A binder for this site on the bacterial CdiI immunity protein domain-containing protein faces a mixed chemical problem. Acidic side chains and a cluster of asparagines lie beside exposed leucines and aromatic rings, so one small surface must accommodate charges, hydrogen bonds and nonpolar patches. All structures and outcomes here are computed, and none is measured.

Target sequence: MTRDETVIGECLRTAVEGPFFPDGELHTLLGLFREELAAVLEAWPTFHDVETQRDAVNGTLNNLLNHPHAEWASWPRYISAAPEEVAAVYERWWSANARAD

Starting minibinder, 92 residues: KRYTKKDRKLKNYFQHKLIEVKKKSGEYKDDREEAEHYFKAAKDFIDSKSVEELKDLKDDILFVTKAILEFLGEGDLFEEFKKELLKKLEEN

Backbone model:
Amino acid sequence: MTRDETVIGECLRTAVEGPFFPDGELHTLLGLFREELAAVLEAWPTFHDVETQRDAVNGTLNNLLNHPHAEWASWPRYISAAPEEVAAVYERWWSANARAD
Amino acid sequence: KRYTKKDRKLKNYFQHKLIEVKKKSGEYKDDREEAEHYFKAAKDFIDSKSVEELKDLKDDILFVTKAILEFLGEGDLFEEFKKELLKKLEEN
Repeated sequence: MTRDETVIGECLRTAVEGPFFPDGELHTLLGLFREELAAVLEAWPTFHDVETQRDAVNGTLNNLLNHPHAEWASWPRYISAAPEEVAAVYERWWSANARAD
Repeated sequence: KRYTKKDRKLKNYFQHKLIEVKKKSGEYKDDREEAEHYFKAAKDFIDSKSVEELKDLKDDILFVTKAILEFLGEGDLFEEFKKELLKKLEEN
């Protein structure tokens, strides 16, 4: 996997397993249920439903970076890349993948 | 409740409009100015979409917009946004 794909995979796992998106918020913020996000993570960097994968990546990266969660102190335990690196990864990913909306 | 693919695309587009505001956050003089830009982005989004496009996303749009505007200390702007969205969805 590329470095960017490795970072995205960490972020997907963080969204599934970490404290950033409690069950009451995850579907509202990401548009997916936790089990759907877990399926995208398990197959990452591939997935049979490309639109669901794009939604999972976009929702995960956007909400980790931009939603006012109260879990910034937890970030280093889950994501080895600093928020600034994740933001750059998200911008590159968005430019390549998300303009189809 | 599971979103349709169209609902997910609309939600993604809405969130992206808010990201555009956040990318400029260092350029605003204070939280009120930043919140006014979030308000405008959210308002422009709901004005550009039909009631049919928005009807199943009401609570999600409100949740996201509330979280941001209240984080910035601008709950009065959120209440104004909420009134406008509810009016659009309840009347033509």

The binder meets the target through its opening loop and its first and third helices. Each mutant is built from, and compared with, the best design so far.

Problem: What happens on changing isoleucine 19 to serine in the binder's first helix?

Solution: Computed binding goes up, and the mutation is kept. Isoleucine rests against target Asn62 and Tyr90, whereas serine hydrogen-bonds to Asn62. The backbone of binder Gln15 also gains a bond to that asparagine, and binder Lys5 pairs with target Asp49. A small polar residue may let the helix settle more comfortably.

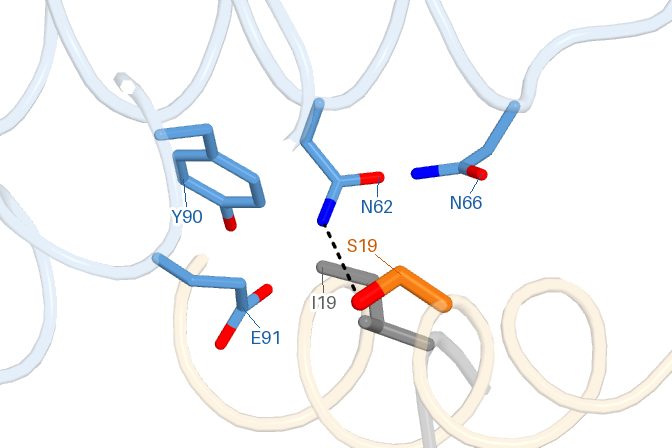
Isoleucine 19 (gray) to serine (orange), with target Asn62, Asn66, Tyr90 and Glu91 in blue. In every panel, a dashed line is a polar contact in that particular model; the text counts only contacts that most of the models share.

Problem: How does lysine 9 to arginine, earlier in that helix, fare?

Solution: It underperforms badly in silico and is dropped. Lysine forms a salt bridge with target Glu51 and contacts Asp101. Arginine preserves the charge, yet the mutant cannot be placed reliably on the target, leaving no contacts to explain why.

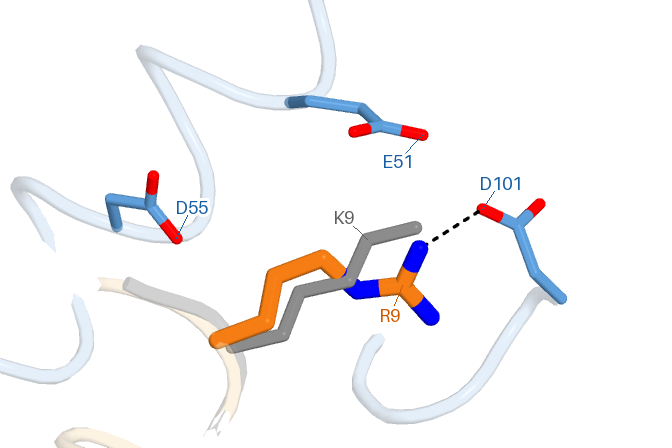
Lysine 9 to arginine, with target Glu51, Asp55 and Asp101.

Problem: What does phenylalanine 71 to asparagine do in the third helix?

Solution: The predicted effect is neutral, so phenylalanine stays. Both side chains lie against target Pro68, suggesting that this contact does not require an aromatic ring.

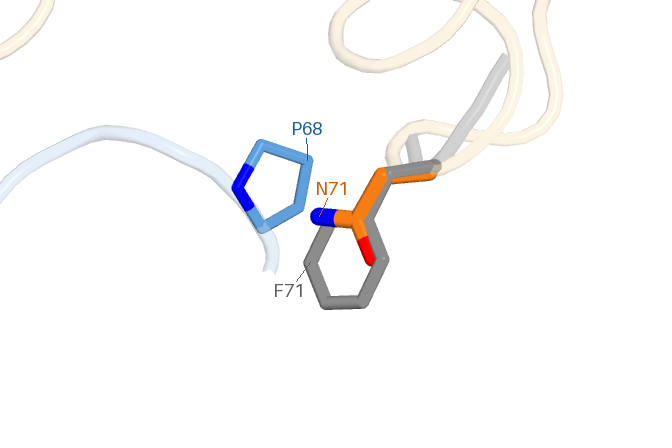
Phenylalanine 71 to asparagine, with target Pro68.

Problem: What about serine 19 to threonine?

Solution: Computed binding goes down, and serine remains. Threonine keeps the hydrogen bond to target Asn62, adds one to Asn66 and touches Tyr90, but binder Lys22 loses its bond to the backbone of target Leu65. Threonine and isoleucine both branch close to the backbone, a shape that may fit poorly here.

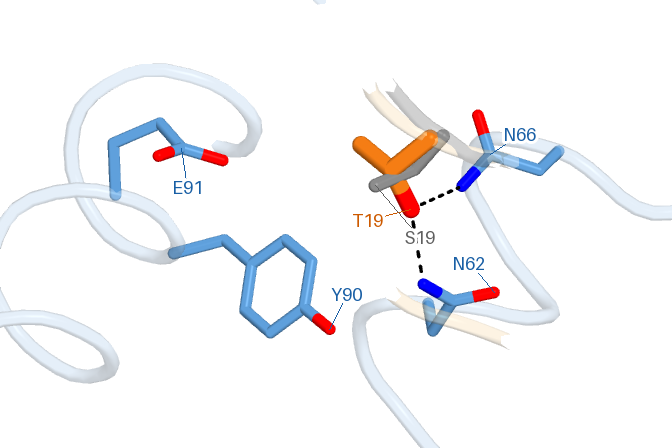
Serine 19 to threonine, with target Asn62, Asn66, Tyr90 and Glu91.

Problem: How does the complex respond to phenylalanine 63 to valine in the third helix?

Solution: The mutation is predicted to destabilize it and is set aside. The ring spans target Glu25, Thr28 and Leu29, while valine reaches only Thr28, probably leaving too much of the patch uncovered. Binder Ser19 also loses its hydrogen bond to the target.

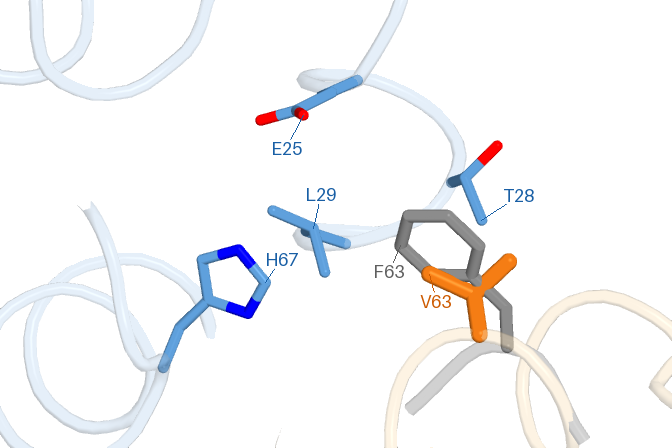
Phenylalanine 63 to valine, with target Glu25, Thr28, Leu29 and His67.

Problem: And phenylalanine 63 to lysine?

Solution: This mutant also underperforms in silico, so the ring stays. Lysine likewise contacts only target Thr28, and binder Ser19 and Lys22 lose their hydrogen bonds across the interface. Length is apparently no substitute for a broad nonpolar face.

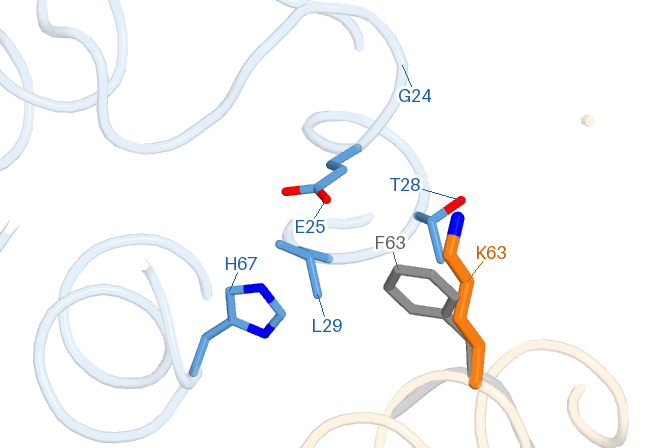
Phenylalanine 63 to lysine, with target Glu25, Thr28, Leu29 and their neighbours.

Problem: What follows from lysine 22 to alanine in the first helix?

Solution: The predicted effect is negative, and lysine is retained. Its long side chain lies along target Asn66 and hydrogen-bonds to the Leu65 backbone. Alanine only grazes Asn66, and the bond from binder Ser19 to target Asn62 disappears too, suggesting that lysine steadies this stretch of helix.

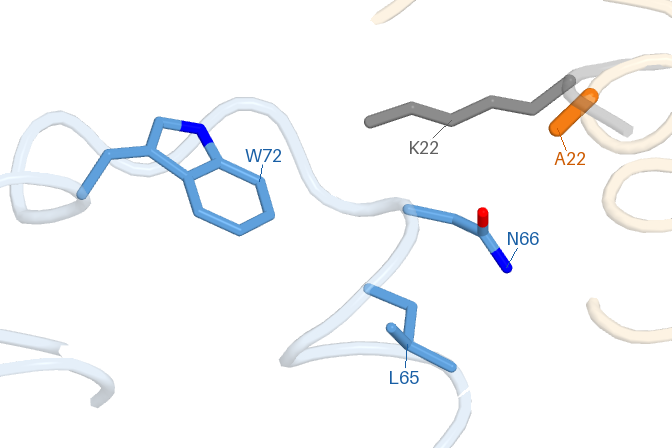
Lysine 22 to alanine, with target Leu65, Asn66 and Trp72.

Problem: What does valine 64 to isoleucine do in the third helix?

Solution: The mutant outperforms in silico and becomes the best design so far. Either residue only brushes target Leu29. Elsewhere, binder Arg2 gains contact with target Phe33, while binder Lys11 loses packing against target Leu29 and Gly31. These contacts do not clearly explain the gain.

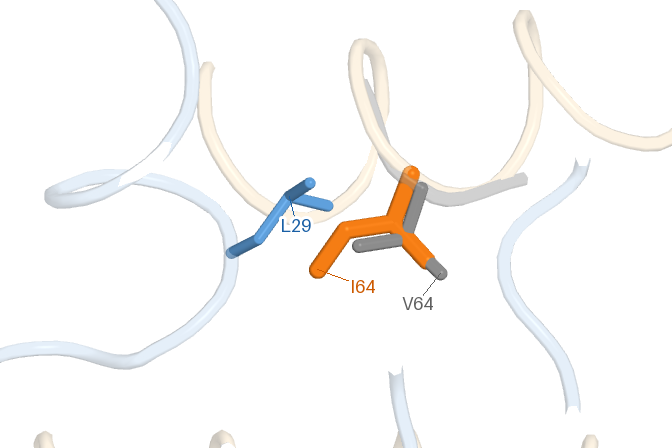
Valine 64 to isoleucine, with target Leu29.

Problem: How do lysine 5 to isoleucine and asparagine 12 to glutamate fare together in the first helix?

Solution: Computed binding falls sharply, and neither is kept. Beforehand, binder Lys5 only skims target Glu51, while binder Asn12 hydrogen-bonds to target Asp55 and touches Asn58. The mutant has no dependable bound arrangement. Repulsion between the new glutamate and Asp55 is plausible, but the two mutations cannot be separated.

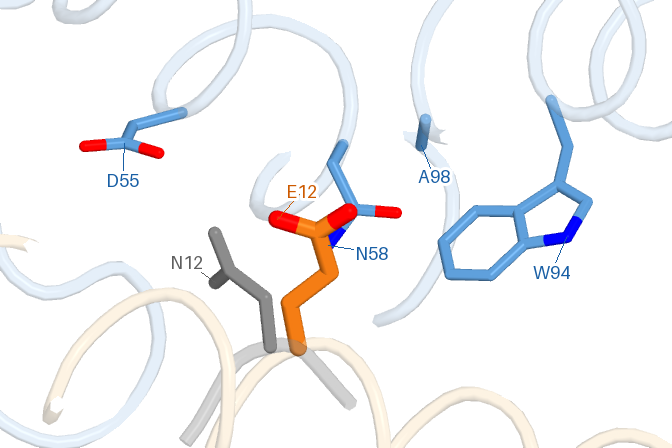
Asparagine 12 to glutamate, with target Asp55, Asn58, Trp94 and Ala98.

Problem: With binder Ile64 in place, what does lysine 9 to arginine do?

Solution: The predicted effect is again strongly negative, so lysine stays. It now makes only glancing contact with target Asp101, yet arginine still leaves the binder's placement uncertain, for no evident reason.

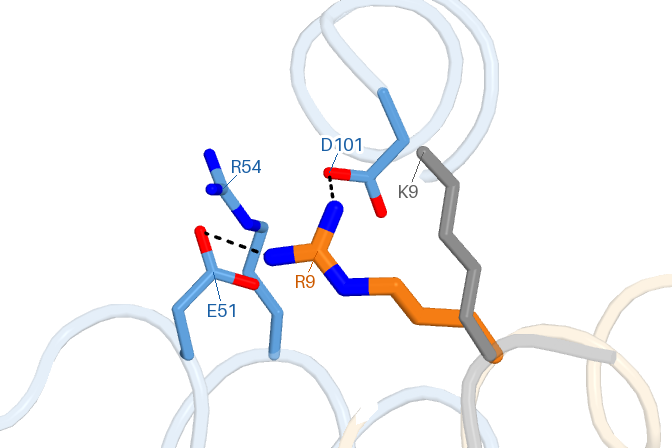
Lysine 9 to arginine, with target Glu51, Arg54 and Asp101.

Problem: What about lysine 9 to threonine together with lysine 11 to arginine?

Solution: The pair underperforms in silico and is dropped. Threonine gives up the faint contact with target Asp101, while arginine preserves lysine's hydrogen bonds to the backbone of target Thr28 and Leu29. Binder Tyr13 even gains contact with target Trp94, so the cause of the decline is unclear.

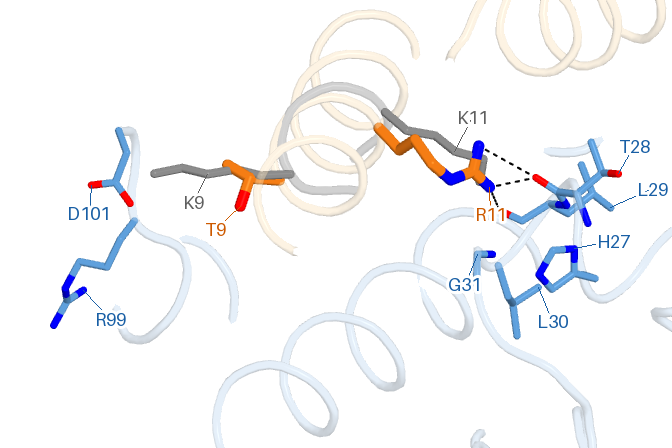
Lysine 9 to threonine and lysine 11 to arginine, with target His27 through Gly31, Arg99 and Asp101.

Problem: How does arginine 8 to lysine, also in the first helix, turn out?

Solution: Computed binding goes down, and arginine remains. Lysine keeps the salt bridge to target Asp55 but loses the close fit against Leu32 and Asp55. A new bridge from binder Lys5 to target Glu51 does not compensate. Arginine's flat guanidinium group probably contributes shape as well as charge.

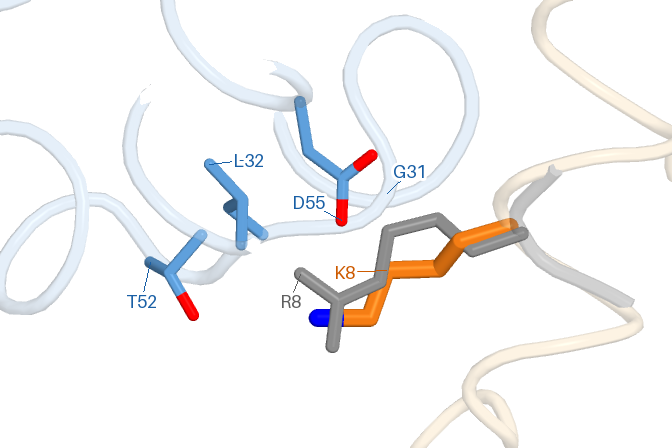
Arginine 8 to lysine, with target Gly31, Leu32, Thr52 and Asp55.

Problem: What happens when lysine 9 to arginine accompanies aspartate 60 to serine in the third helix?

Solution: The pair is predicted to stabilize the complex, and both are carried forward. Arginine turns a faint contact with target Asp101 into a salt bridge, despite the nearby positive charge of target Arg99. Serine hydrogen-bonds to the backbone of target Thr28, a residue that aspartate scarcely reaches. Binder Lys11 gives up its own bond there and gains contact with target Leu30. Since arginine alone fares so poorly, serine appears to make the difference, though it is never tried by itself.

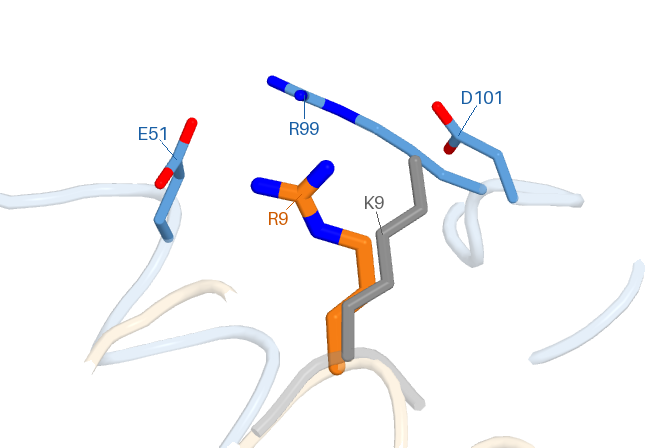
Lysine 9 to arginine, with target Glu51, Arg99 and Asp101.

Problem: What is the effect of lysine 11 to tryptophan?

Solution: Computed binding drops steeply, and the mutation is discarded. Tryptophan retains the backbone hydrogen bond and packing at target Leu29 but loses lysine's contacts with Leu30 and Gly31. Binder Lys22 also loses its bond to target Leu65, hinting that the bulky ring displaces the helix.

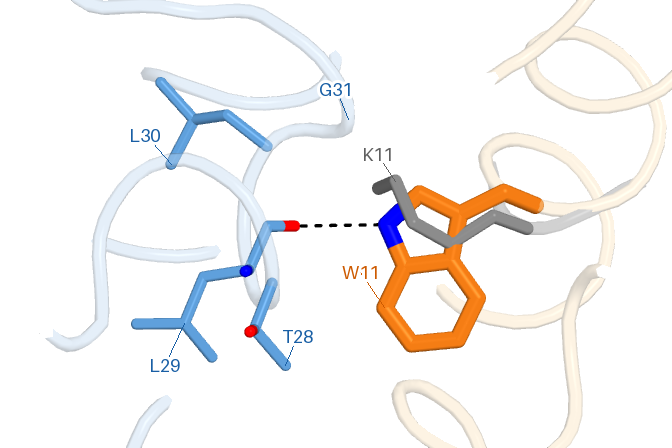
Lysine 11 to tryptophan, with target Thr28, Leu29, Leu30 and Gly31.

Problem: And lysine 11 to leucine?

Solution: The predicted effect is positive, and leucine is kept. It gives up the hydrogen bond to target Leu29 and sits only lightly against Thr28 through Gly31, while binder Ser60 settles against target Thr28. A compact nonpolar residue may leave more room here than lysine, arginine or tryptophan does.

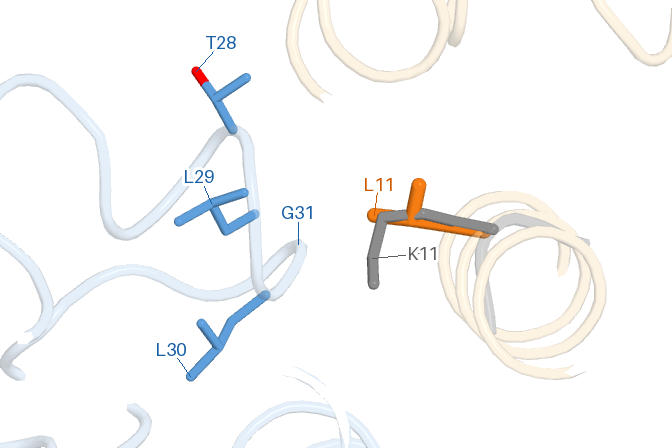
Lysine 11 to leucine, with target Thr28, Leu29, Leu30 and Gly31.

Problem: What does arginine 9 to alanine do?

Solution: Computed binding is essentially unchanged, so arginine stays. It now touches target Asp101 but also sits near the like charge of target Arg54, whereas alanine makes no lasting contact. Losing a contact and relieving a repulsion may roughly cancel.

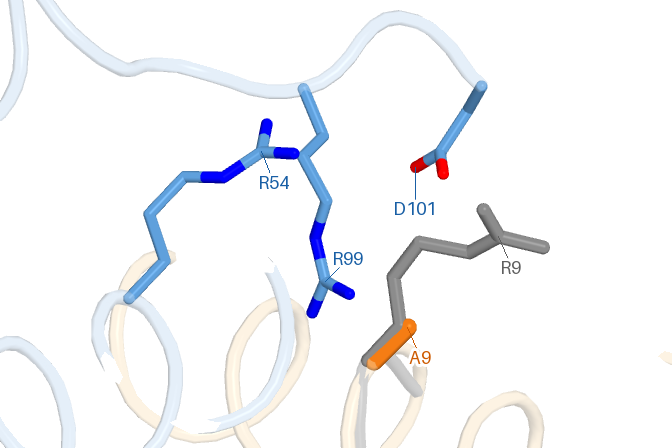
Arginine 9 to alanine, with target Arg54, Arg99 and Asp101.

The best design overall far outperforms the start in silico, with a confidently predicted interface. It carries lysine 9 to arginine, lysine 11 to leucine, isoleucine 19 to serine, aspartate 60 to serine and valine 64 to isoleucine.

Final sequence: KRYTKKDRRLLNYFQHKLSEVKKKSGEYKDDREEAEHYFKAAKDFIDSKSVEELKDLKDSILFITKAILEFLGEGDLFEEFKKELLKKLEEN

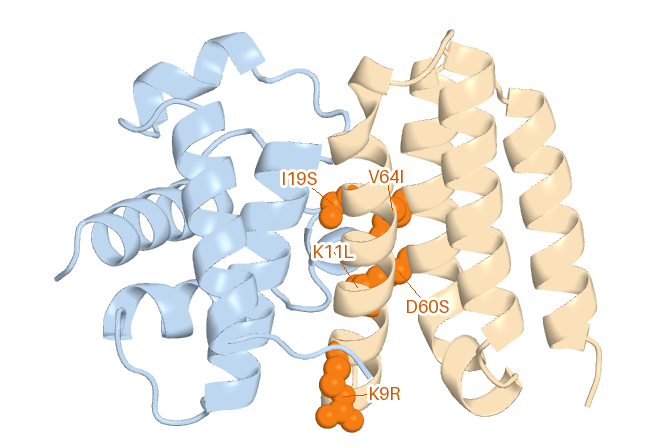
The final complex, with the target pale blue, the binder pale orange and side chains that differ from the start as orange spheres.

For this target, the predictions favor a first helix that supplies positive charges and hydrogen bonds. Binder Arg8 pairs with target Glu36 and Asp55, and binder Lys22 reaches the backbone of target Leu65. Between them, the neutral amides of binder Asn12 and Gln15 meet the target's asparagine cluster. Binder position 19 does best with a small, unbranched serine, although its hydrogen bond does not persist in the final model, and position 11 with leucine.

On the binder's third helix, the predictions favor an aromatic ring at 63 across target Glu25, Thr28 and Leu29, isoleucine at 64 and, probably, a small hydrogen-bond donor at 60. Binder position 71 looks tolerant, while position 9 depends on the surrounding sequence. The changes predicted to weaken binding include shortening the side chain at 22, removing the ring at 63, placing tryptophan at 11 and, less certainly, facing target Asp55 with an acid. Even a swap that preserves charge, such as lysine at binder position 8, can lower computed binding.